User: How does this 84-residue minibinder sit on its target, the putative deferrochelatase/peroxidase EfeN from Actinomycetota?

Target: MHAIRNLARVAFGTASVRWSQLGFGRTSSTSTTQDTPRNLFGFKDGTNNIKAEETDVVDEHVWVASGDDQPWMAGGTYLVARRIRMLIEQWDRTVLGEQERVIGRSKGSGAPLSGKTEFDELDFDSKKGHDPVIDVDAHVRLASAQELGGIQILRRGYNFTDGSDGLGHLDAGLFFIAYCRNPQEQFVPMQLNLSRNDAMNEYIQHVGSALFVCPPGLAEGQYWGQGLFT

Starting design: RYNLVVLIQTEDEVLMQPFDVKEDDIEEFIAQIIDSLEKNGIEIEDLTMYDGGDGMFIVAAKATDKDNDEEVDIFFFVQDDDDD

This is the structural model for those sequences.
Amino acid sequence: MHAIRNLARVAFGTASVRWSQLGFGRTSSTSTTQDTPRNLFGFKDGTNNIKAEETDVVDEHVWVASGDDQPWMAGGTYLVARRIRMLIEQWDRTVLGEQERVIGRSKGSGAPLSGKTEFDELDFDSKKGHDPVIDVDAHVRLASAQELGGIQILRRGYNFTDGSDGLGHLDAGLFFIAYCRNPQEQFVPMQLNLSRNDAMNEYIQHVGSALFVCPPGLAEGQYWGQGLFT
Amino acid sequence: RYNLVVLIQTEDEVLMQPFDVKEDDIEEFIAQIIDSLEKNGIEIEDLTMYDGGDGMFIVAAKATDKDNDEEVDIFFFVQDDDDD
């Protein structure tokens, strides 16, 4: 990708670059045969992401249906992109028990705090004393389909590392990419719930956001999302 | 004159790069970017344009990185800047 990083220099004198973002490494699994990757906080991320083998789920939540939008959008999707800075140094000073409370999963195994193995169902009714085992403000709880009335999105994010921020702090995080059929009905409610309530908000900063229309691709698949699952 | 966002995705890498383009011929500017990519080993296999109206259009390309035979998806999201 070295040549791709030089695009700003190719445009010298005819355009200006406002900013750029380069991401590396998948941050979510998109197939049942892929191991769930770990994000920059060291936790498995994407355990419950939409998987390619769930074709009914993909059709319901990812692809624009005939009549949803302009005719040329049928079979396409919407791409949500966000630059999410992760405060790695602050996170690393936080004790393991607090990290796990914030996420709602065990760091080592990726299991929900209510369970034993990574793919055990999240149990929001499980309690220890008066308090739920998975806190009401835990990230995996607030982002779950159960808490969002069935809303799902397909995540295909990448990590980024951009050095330091001029104050000596690491500038790294998540290049968040998600696909959904209707961002107003799917992404917006999810993001509002997270922005208001997520215990993880102390450890992240939202520094950029964009929404793109992705019409159906050409070639054999008719959908440029064929690479979404690989 | 135009707002352009270039998005390039592979299995393991992504680049998003917005441009403020001063040229009047945005298609020629996009063609220059494509020529630069091809000179650097990105072989364009398929190219499609979608016109969204109101000064918005999208160019989508499927390509291969000849250095490693990796599939590359390339998108040019264009919006006319009405302020001028």
């Amino acid at each position: 990708m070295h040549a791709i990083r030089n695009l700003a220099r190719v445009a010298f004198g005819t355009a200006s670059v406002r900013w750029s973002q380069l991401g590396f490494g998948r941050t979510s699994s998109t197939s049942t045969t892929q191991d769930t990757p770990r994000n920059l906080f060291g936790f498995k991320d994407g355990t419950n992401n939409i998987k390619a083998e769930e074709t009914d789920v993909v059709d319901e939540h990812v692809w624009v249906a005939s009549g949803d939008d302009q005719p040329w959008m049928a079979g396409g999707t919407y791409l949500v992109a966000r630059r999410i800075r992760m405060l790695i140094e602050q996170w690393d000073r936080t004790v393991l028990g607090e990290q796990e409370r914030v996420i709602g999963r065990s760091k080592g195994s990726g299991a929900p705090l209510s369970g034993k193995t990574e793919f055990d169902e999240l149990d929001f009714d499980s309690k220890k004393g008066h308090d739920p085992v998975i806190d009401v403000d835990a990230h995996v709880r607030l982002a779950s389909a159960q808490e969002l009335g069935g809303i799902q999105i397909l995540r295909r994010g990448y990590n980024f590392t951009d050095g330091s921020d001029g104050l000596g702090h690491l500038d790294a995080g998540l290049f968040f990419i998600a696909y959904c059929r209707n961002p107003q009905e799917q992404f917006v409610p999810m993001q509002l719930n997270l922005s208001r309530n997520d215990a993880m908000n102390e450890y992240i900063q939202h520094v950029g956001s964009a929404l793109f229309v992705c019409p159906p691709g050409l070639a054999e698949g008719q959908y440029w999302g064929q690479g979404l699952f690989t | 004159r135009y707002n352009l966002v270039v998005l390039i995705q592979t299995e393991d890498e992504v680049l998003m790069q917005p441009f403020d383009v001063k040229e009047d011929d945005i298609e020629e500017f996009i063609a220059q970017i494509i020529d630069s990519l091809e000179k650097n080993g990105i072989e364009i296999e398929d190219l499609t344009m979608y016109d969204g109206g109101d000064g918005m259009f999208i160019v989508a390309a499927k390509a291969t990185d000849k250095d490693n035979d990796e599939e590359v998806d390339i998108f040019f999201f264009v919006q006319d800047d009405d302020d001028d």

Advisor: All structures and outcomes here are computed, not measured. The binder's second strand pairs backbone to backbone with the target's S16 to G25 stretch, setting binder V14 and M16 against target aromatics, including F175. The binder's helix lies near target A3 and A15, and its later strands cover target F212, P215 and W224.

User: Tell me what E11Q, F29L and F75Y do to affinity for the target.

Advisor: They leave predicted affinity about unchanged, so the start remains the running best. Binder Q11 trades a salt bridge with target R26 for a hydrogen bond to target T230's backbone. Binder L29 adds contact with target F12, and Y75 still meets target W224. The gains and losses may cancel.

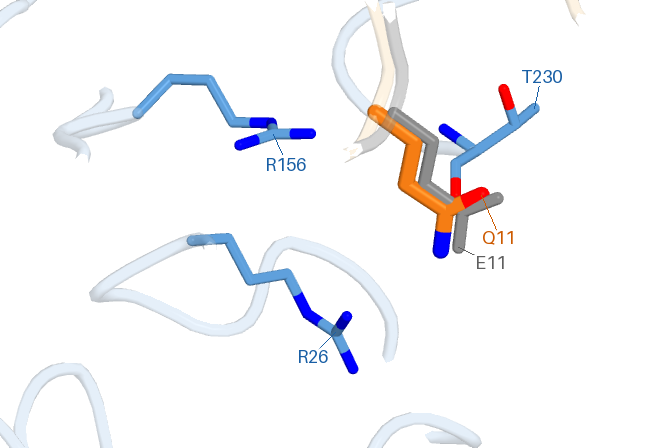
E11Q beside target R26, R156 and T230, with the old side chain gray, the new one orange and target residues blue. Dashes in these pictures mark polar contacts in a single prediction; the discussion ignores those that don't recur across predictions.

User: Choose one label for M16F with P18D: beneficial, detrimental or neutral.

Advisor: Beneficial, by prediction, and both carry forward. Binder F16, like the methionine, nestles among target W19, F175 and F212. Binder P18 only rested on target W19, whereas D18 pairs with the backbone of target R18 and W19 and forms a salt bridge with that arginine. Proline lacks a backbone NH, so replacing it plausibly improves strand pairing, though neither change is tested alone.

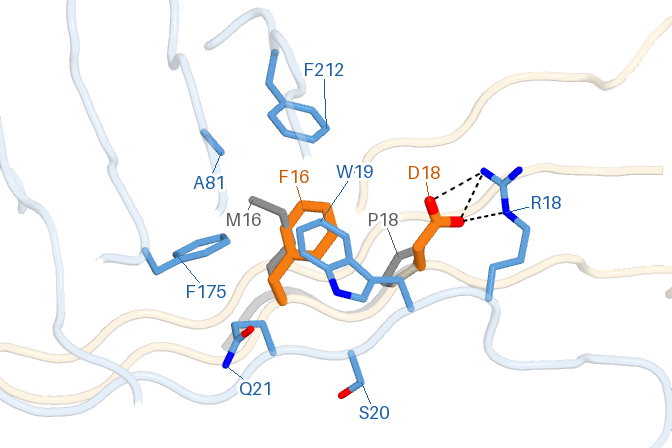
M16F and P18D with target R18, W19, F175 and F212.

User: Identify the impact of I58Q, F75L and F77Q on binding strength.

Advisor: Predicted binding strength increases, making this the running best. Binder I58 and F77 offered only nonpolar contact; Q58 and Q77 hydrogen-bond to the backbone of target V213 and L211, respectively. Binder L75 touches target F212 as well as W224. The amides may be satisfying an exposed strand edge.

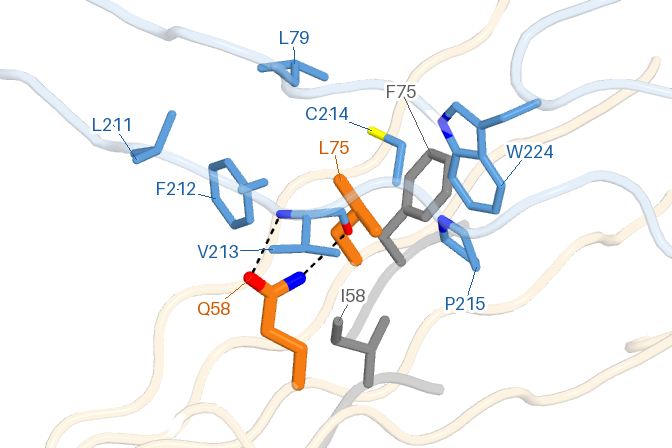
I58Q and F75L with target F212, V213, P215 and W224.

User: Would E11P, E28K, S36E and G55D hurt how the binder sticks?

Advisor: No, they are predicted to help, and all are kept. Binder P11 gives up the salt bridge to target R26 but rests on target L228 and may stiffen its loop. Binder E36 lies against target L7 and V10, where serine hardly reached. Binder positions 28 and 55 make no lasting contact before or after.

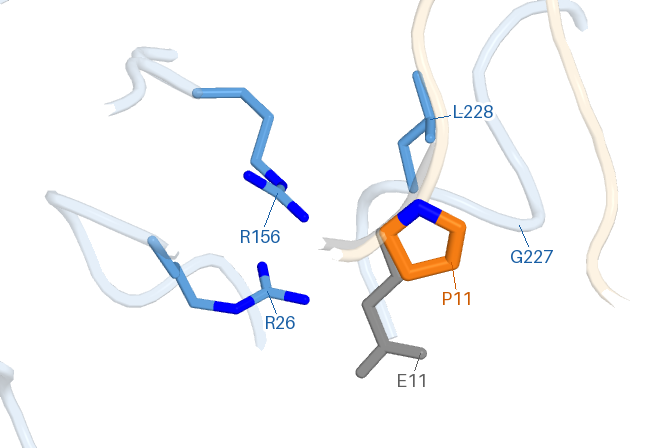
E11P with target R26, R156 and L228.

User: Is binding diminished in the variant with F19I and D20L?

Advisor: No, predicted binding is about the same, and the running best stays. Binder I19 only grazes the target where F19 sat against target F12, A15 and V17. Binder L20 keeps the backbone pairing with target S16, which may matter more here than the side chains.

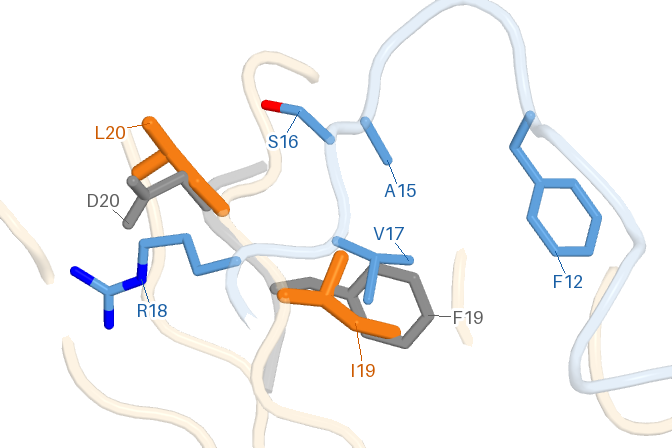
F19I and D20L with target F12, S16, V17 and R18.

User: Are L7F, L15F, K62A and D65N an upgrade over the running best?

Advisor: No, they are a large predicted downgrade and are dropped. Binder F7 trades target F175 for W224, binder F15 loses target L7 and A8, and binder A62 loses target L218 and W224. Binder position 65 stays out of contact. The rings may fit the leucine sites poorly, but the shortened lysine could also contribute.

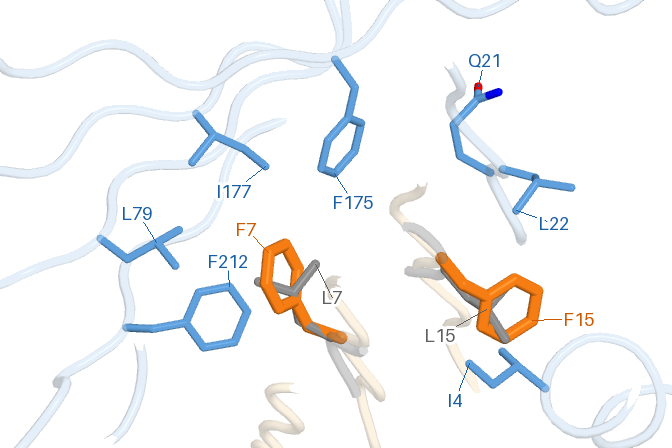
L7F and L15F with target I4, L22, F175 and F212.

User: What do Q9V and Q77V do to affinity?

Advisor: They lower predicted affinity sharply, so neither is kept. Binder Q9 hydrogen-bonded to target Y158 and Y179, and binder Q77 to target L211's backbone. The valines retain some packing but none of those bonds, suggesting that this largely hydrophobic surface also needs polar partners.

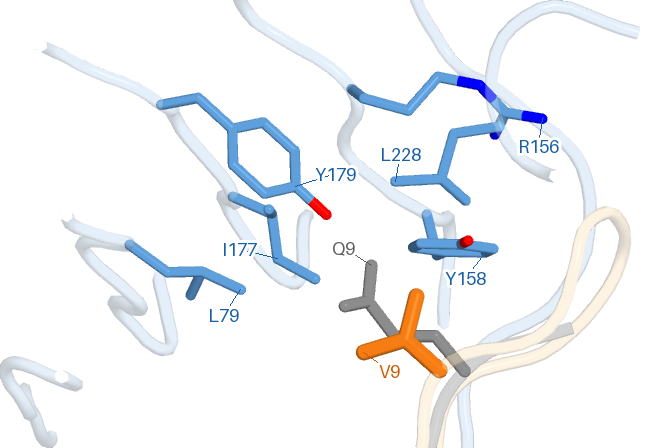
Q9V with target Y158, I177 and Y179.

User: Is K22N with E36Y beneficial, detrimental or neutral?

Advisor: Neutral in the predictions, leaving the running best in place. Binder N22 keeps the backbone pairing with target T14. Binder Y36 adds target F12 to its contacts with target L7 and V10, but binder L37, N40 and I42 each lose an interaction, perhaps offsetting that.

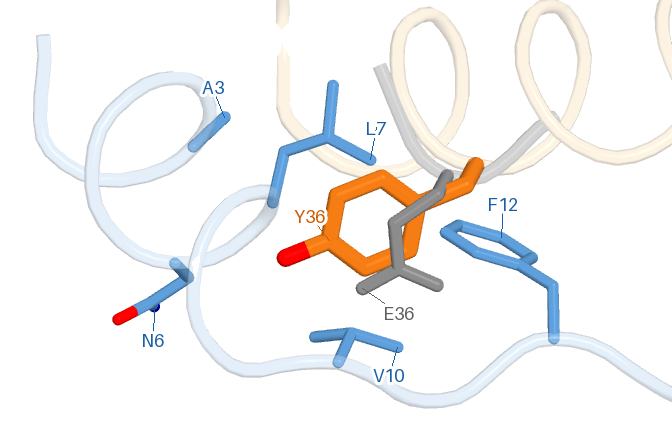
E36Y with target L7, V10 and F12.

User: How do L7W and Q17R affect binding strength?

Advisor: Computed binding strength decreases greatly, and both are discarded. Binder W7 keeps leucine's partners and adds target A81, while binder R17 gains hydrogen bonds to the target backbone at L7, A8 and V10. However, binder Q9 and L15 lose some packing, so the extra bulk may displace neighbors.

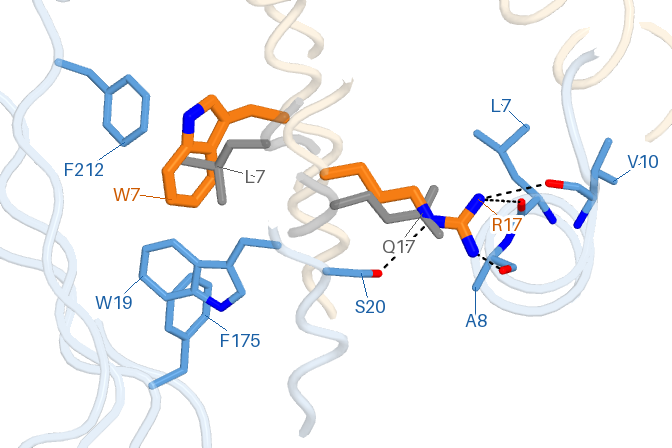
L7W and Q17R with target A8, S20, F175 and F212.

User: Would V5W, Q9W, D12Y and N40F hurt binding?

Advisor: Yes, they are predicted to hurt, and none is kept. Binder W9 loses the hydrogen bond to target Y158, and binder F40 the one to target N6. Binder W5 spreads from target F212 onto A210 and L211, while binder Y12 preserves pairing with target G25. Added aromatic surface apparently fails to repay the lost bonds.

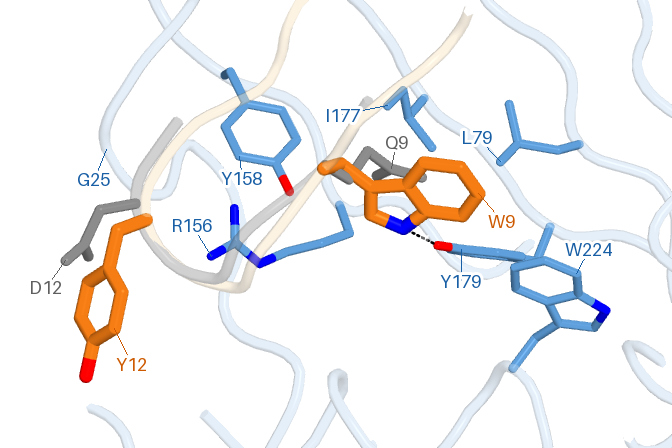
Q9W and D12Y with target G25, Y158 and Y179.

User: Is binding diminished with L7Q, V14A, L15V and Q77L?

Advisor: Yes, predicted binding is greatly diminished, so the running best holds. Binder Q7 scarcely reaches the pocket of target L79, F175, I177 and F212 that leucine filled. Binder A14 and V15 cover less target surface, and binder L77 cannot hydrogen-bond to target L211 through its side chain. Any of these losses could contribute.

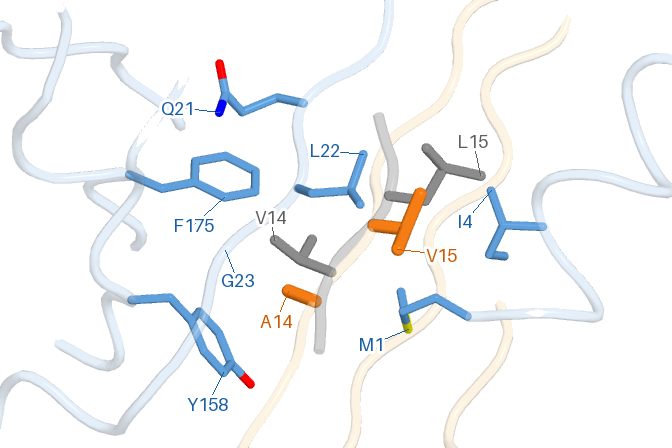
V14A and L15V with target I4, L22, G23 and Y158.

User: Do E13N, L15Q and D18L make an upgrade?

Advisor: No, they are a predicted downgrade and are set aside. Binder N13 and L18 lose the salt bridges to target R5 and R18, respectively, although strand pairing survives. Binder Q15 bonds to target I4's backbone but loses target L7 and A8. Both charge pairing and hydrophobic cover may suffer.

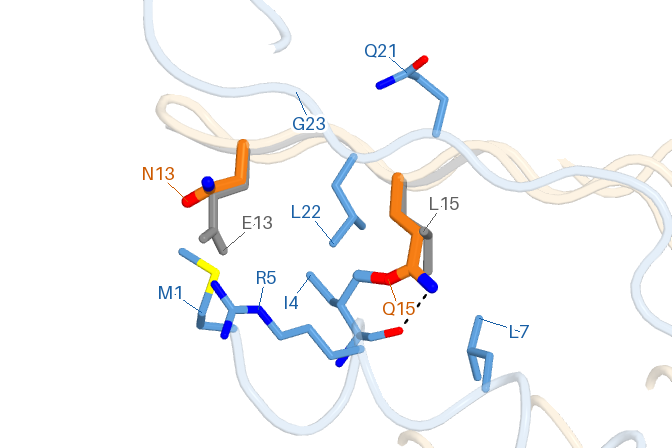
E13N and L15Q with target I4, R5, L7 and L22.

User: Tell me what E13L, V14H and E71T do to affinity.

Advisor: They lower expected affinity a great deal and are rejected. This variant cannot be placed reliably on the target, so there are no new contacts to interpret. Previously, binder E13 paired with target R5, binder E71 bonded to target G227, and binder V14 fitted against target G23, Y158 and F175. Histidine may be too large or polar for that site.

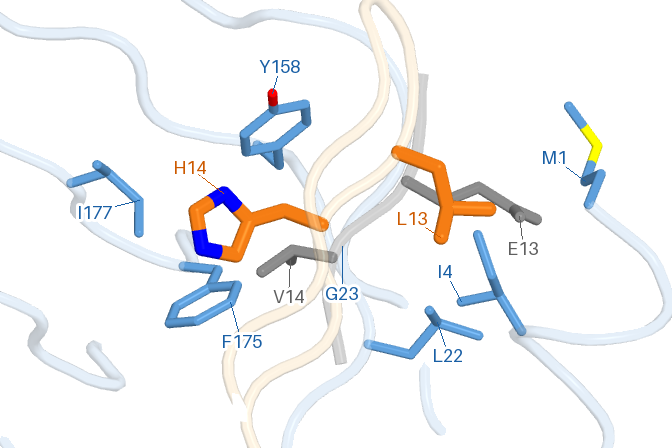
E13L and V14H with target G23, Y158 and F175.

User: Which label fits Q32R, E36Y, L37A and A61M: beneficial, detrimental or neutral?

Advisor: Strongly detrimental, as modelled, so none carries forward. Binder R32 and Y36 gain hydrogen bonds to the target backbone, but binder A37 loses target L7, binder M61 makes no stable contact, and the whole binder shifts. Since E36Y was tolerated alongside K22N, suspicion falls more on the others, perhaps through disturbed helix or core packing.

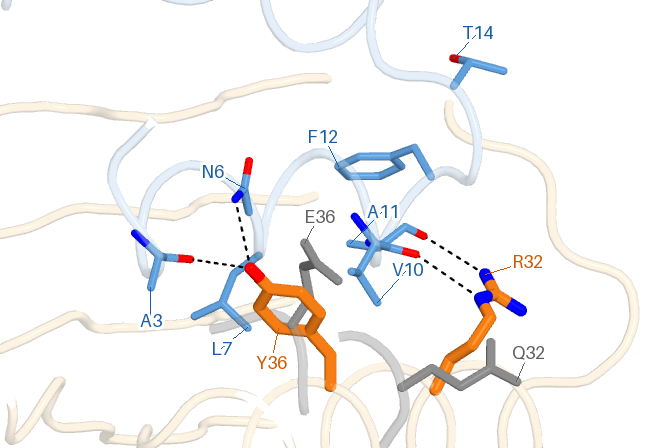
Q32R and E36Y with target A3, L7, A11 and F12.

User: Identify the impact of P11R and D20M on binding strength.

Advisor: Predicted binding strength decreases, and the running best stands. Binder R11 gains hydrogen bonds to the backbone of target G227 and T230, but leaves target L228 and brings positive charge near target R26. Binder M20 keeps aspartate's contacts, so repulsion or a looser loop seems the likelier cause.

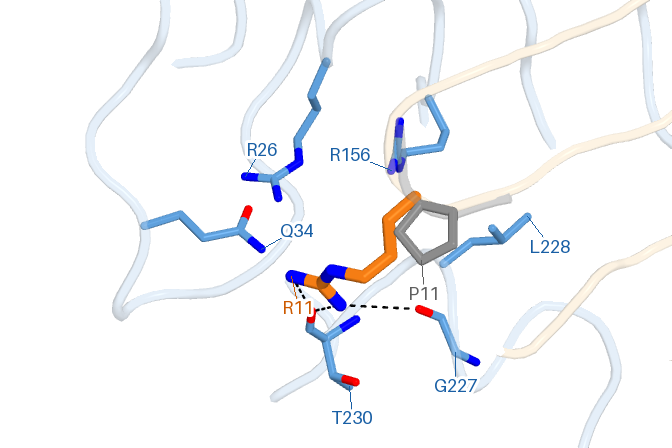
P11R with target R26, G227, L228 and T230.

User: Would E13Q, L15V, E23D and Q32R hurt how it sticks?

Advisor: No, the prediction shows no real effect, and they are not adopted. Binder Q13 replaces the salt bridge to target R5 with a hydrogen bond, binder V15 retains only target I4, and binder positions 23 and 32 remain marginal. This suggests that L15V and Q32R do not by themselves explain the earlier large losses.

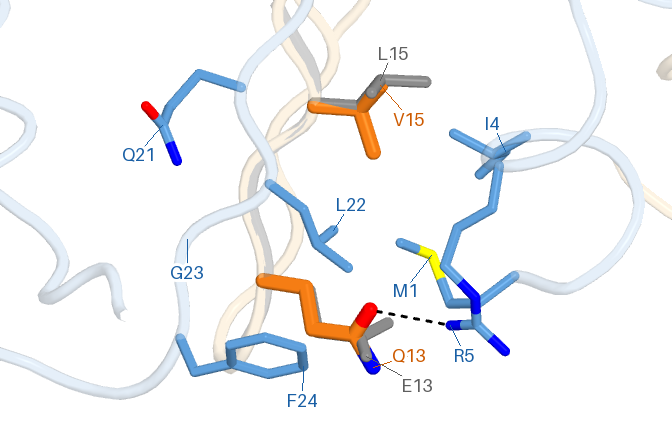
E13Q and L15V with target I4, R5, L22 and F24.

User: Is binding diminished by E13V and E23T?

Advisor: No, it is predicted to be about the same, so the running best is unchanged. Binder V13 exchanges the salt bridge for nonpolar contact with target M1, I4 and F24, plausibly an even trade. Binder T23 loses only a glancing touch on target T14.

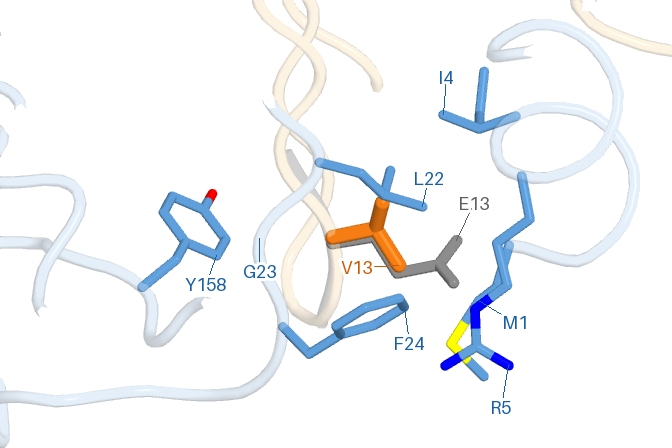
E13V with target M1, I4, R5 and F24.

User: Is the step with Q32L and K62P an upgrade?

Advisor: Yes, it is a predicted upgrade, and both are kept. Binder L32 settles onto target F12, which glutamine only brushed. Binder P62 keeps lysine's contacts with target L218 and W224, which alanine had lost. Both sites seem to suit nonpolar contact, though the credit cannot be divided.

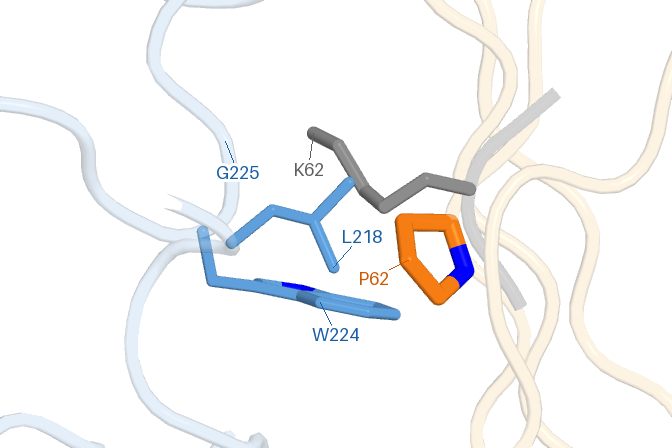
K62P with target L218, W224 and G225.

User: Which design is best overall?

Advisor: The one from that step, predicted to bind far better than the start, with a confidently modelled interface. It carries E11P, M16F, P18D, E28K, Q32L, S36E, G55D, I58Q, K62P, F75L and F77Q.

Final design: RYNLVVLIQTPDEVLFQDFDVKEDDIEKFIALIIDELEKNGIEIEDLTMYDGGDDMFQVAAPATDKDNDEEVDILFQVQDDDDD

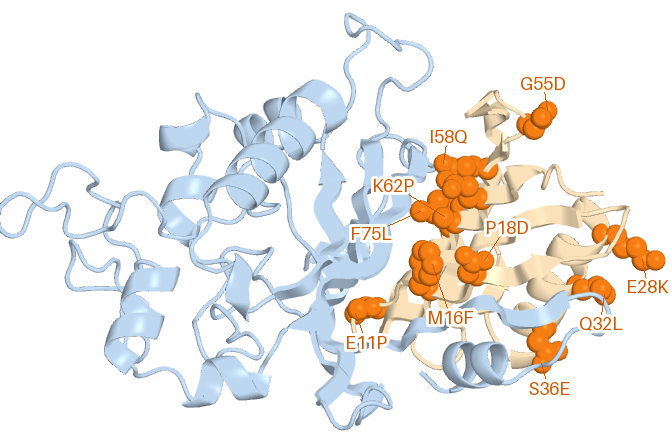
The final complex, with the target pale blue, the binder pale orange and side chains that differ from the start as orange spheres.

User: What does this target want from a binder?

Advisor: The changes came in groups, so individual preferences are inferences. The predictions favor a binder strand paired along target S16 to G25, with compact V14, aromatic F16, aliphatic position 15, and D18 supplying backbone pairing and a charge opposite target R18.

Around it, they favor moderately sized nonpolar side chains: binder L7 in the pocket by target F175, binder L32 and L37 on target F12 and L7, and binder P11, P62 and L75 around target L228, L218 and W224. They also favor glutamines at binder positions 9, 58 and 77, bonding to target Y158 and Y179 and to the backbone of target V213 and L211.

Binder positions 13, 20 and 23 appear more forgiving. The predictions disfavor designs with bulky or polar residues at binder position 7, replacements for binder V14, Q9 or Q77, a shortened binder L37, or positive charge near target R26. Extra contact alone does not reliably improve predicted binding.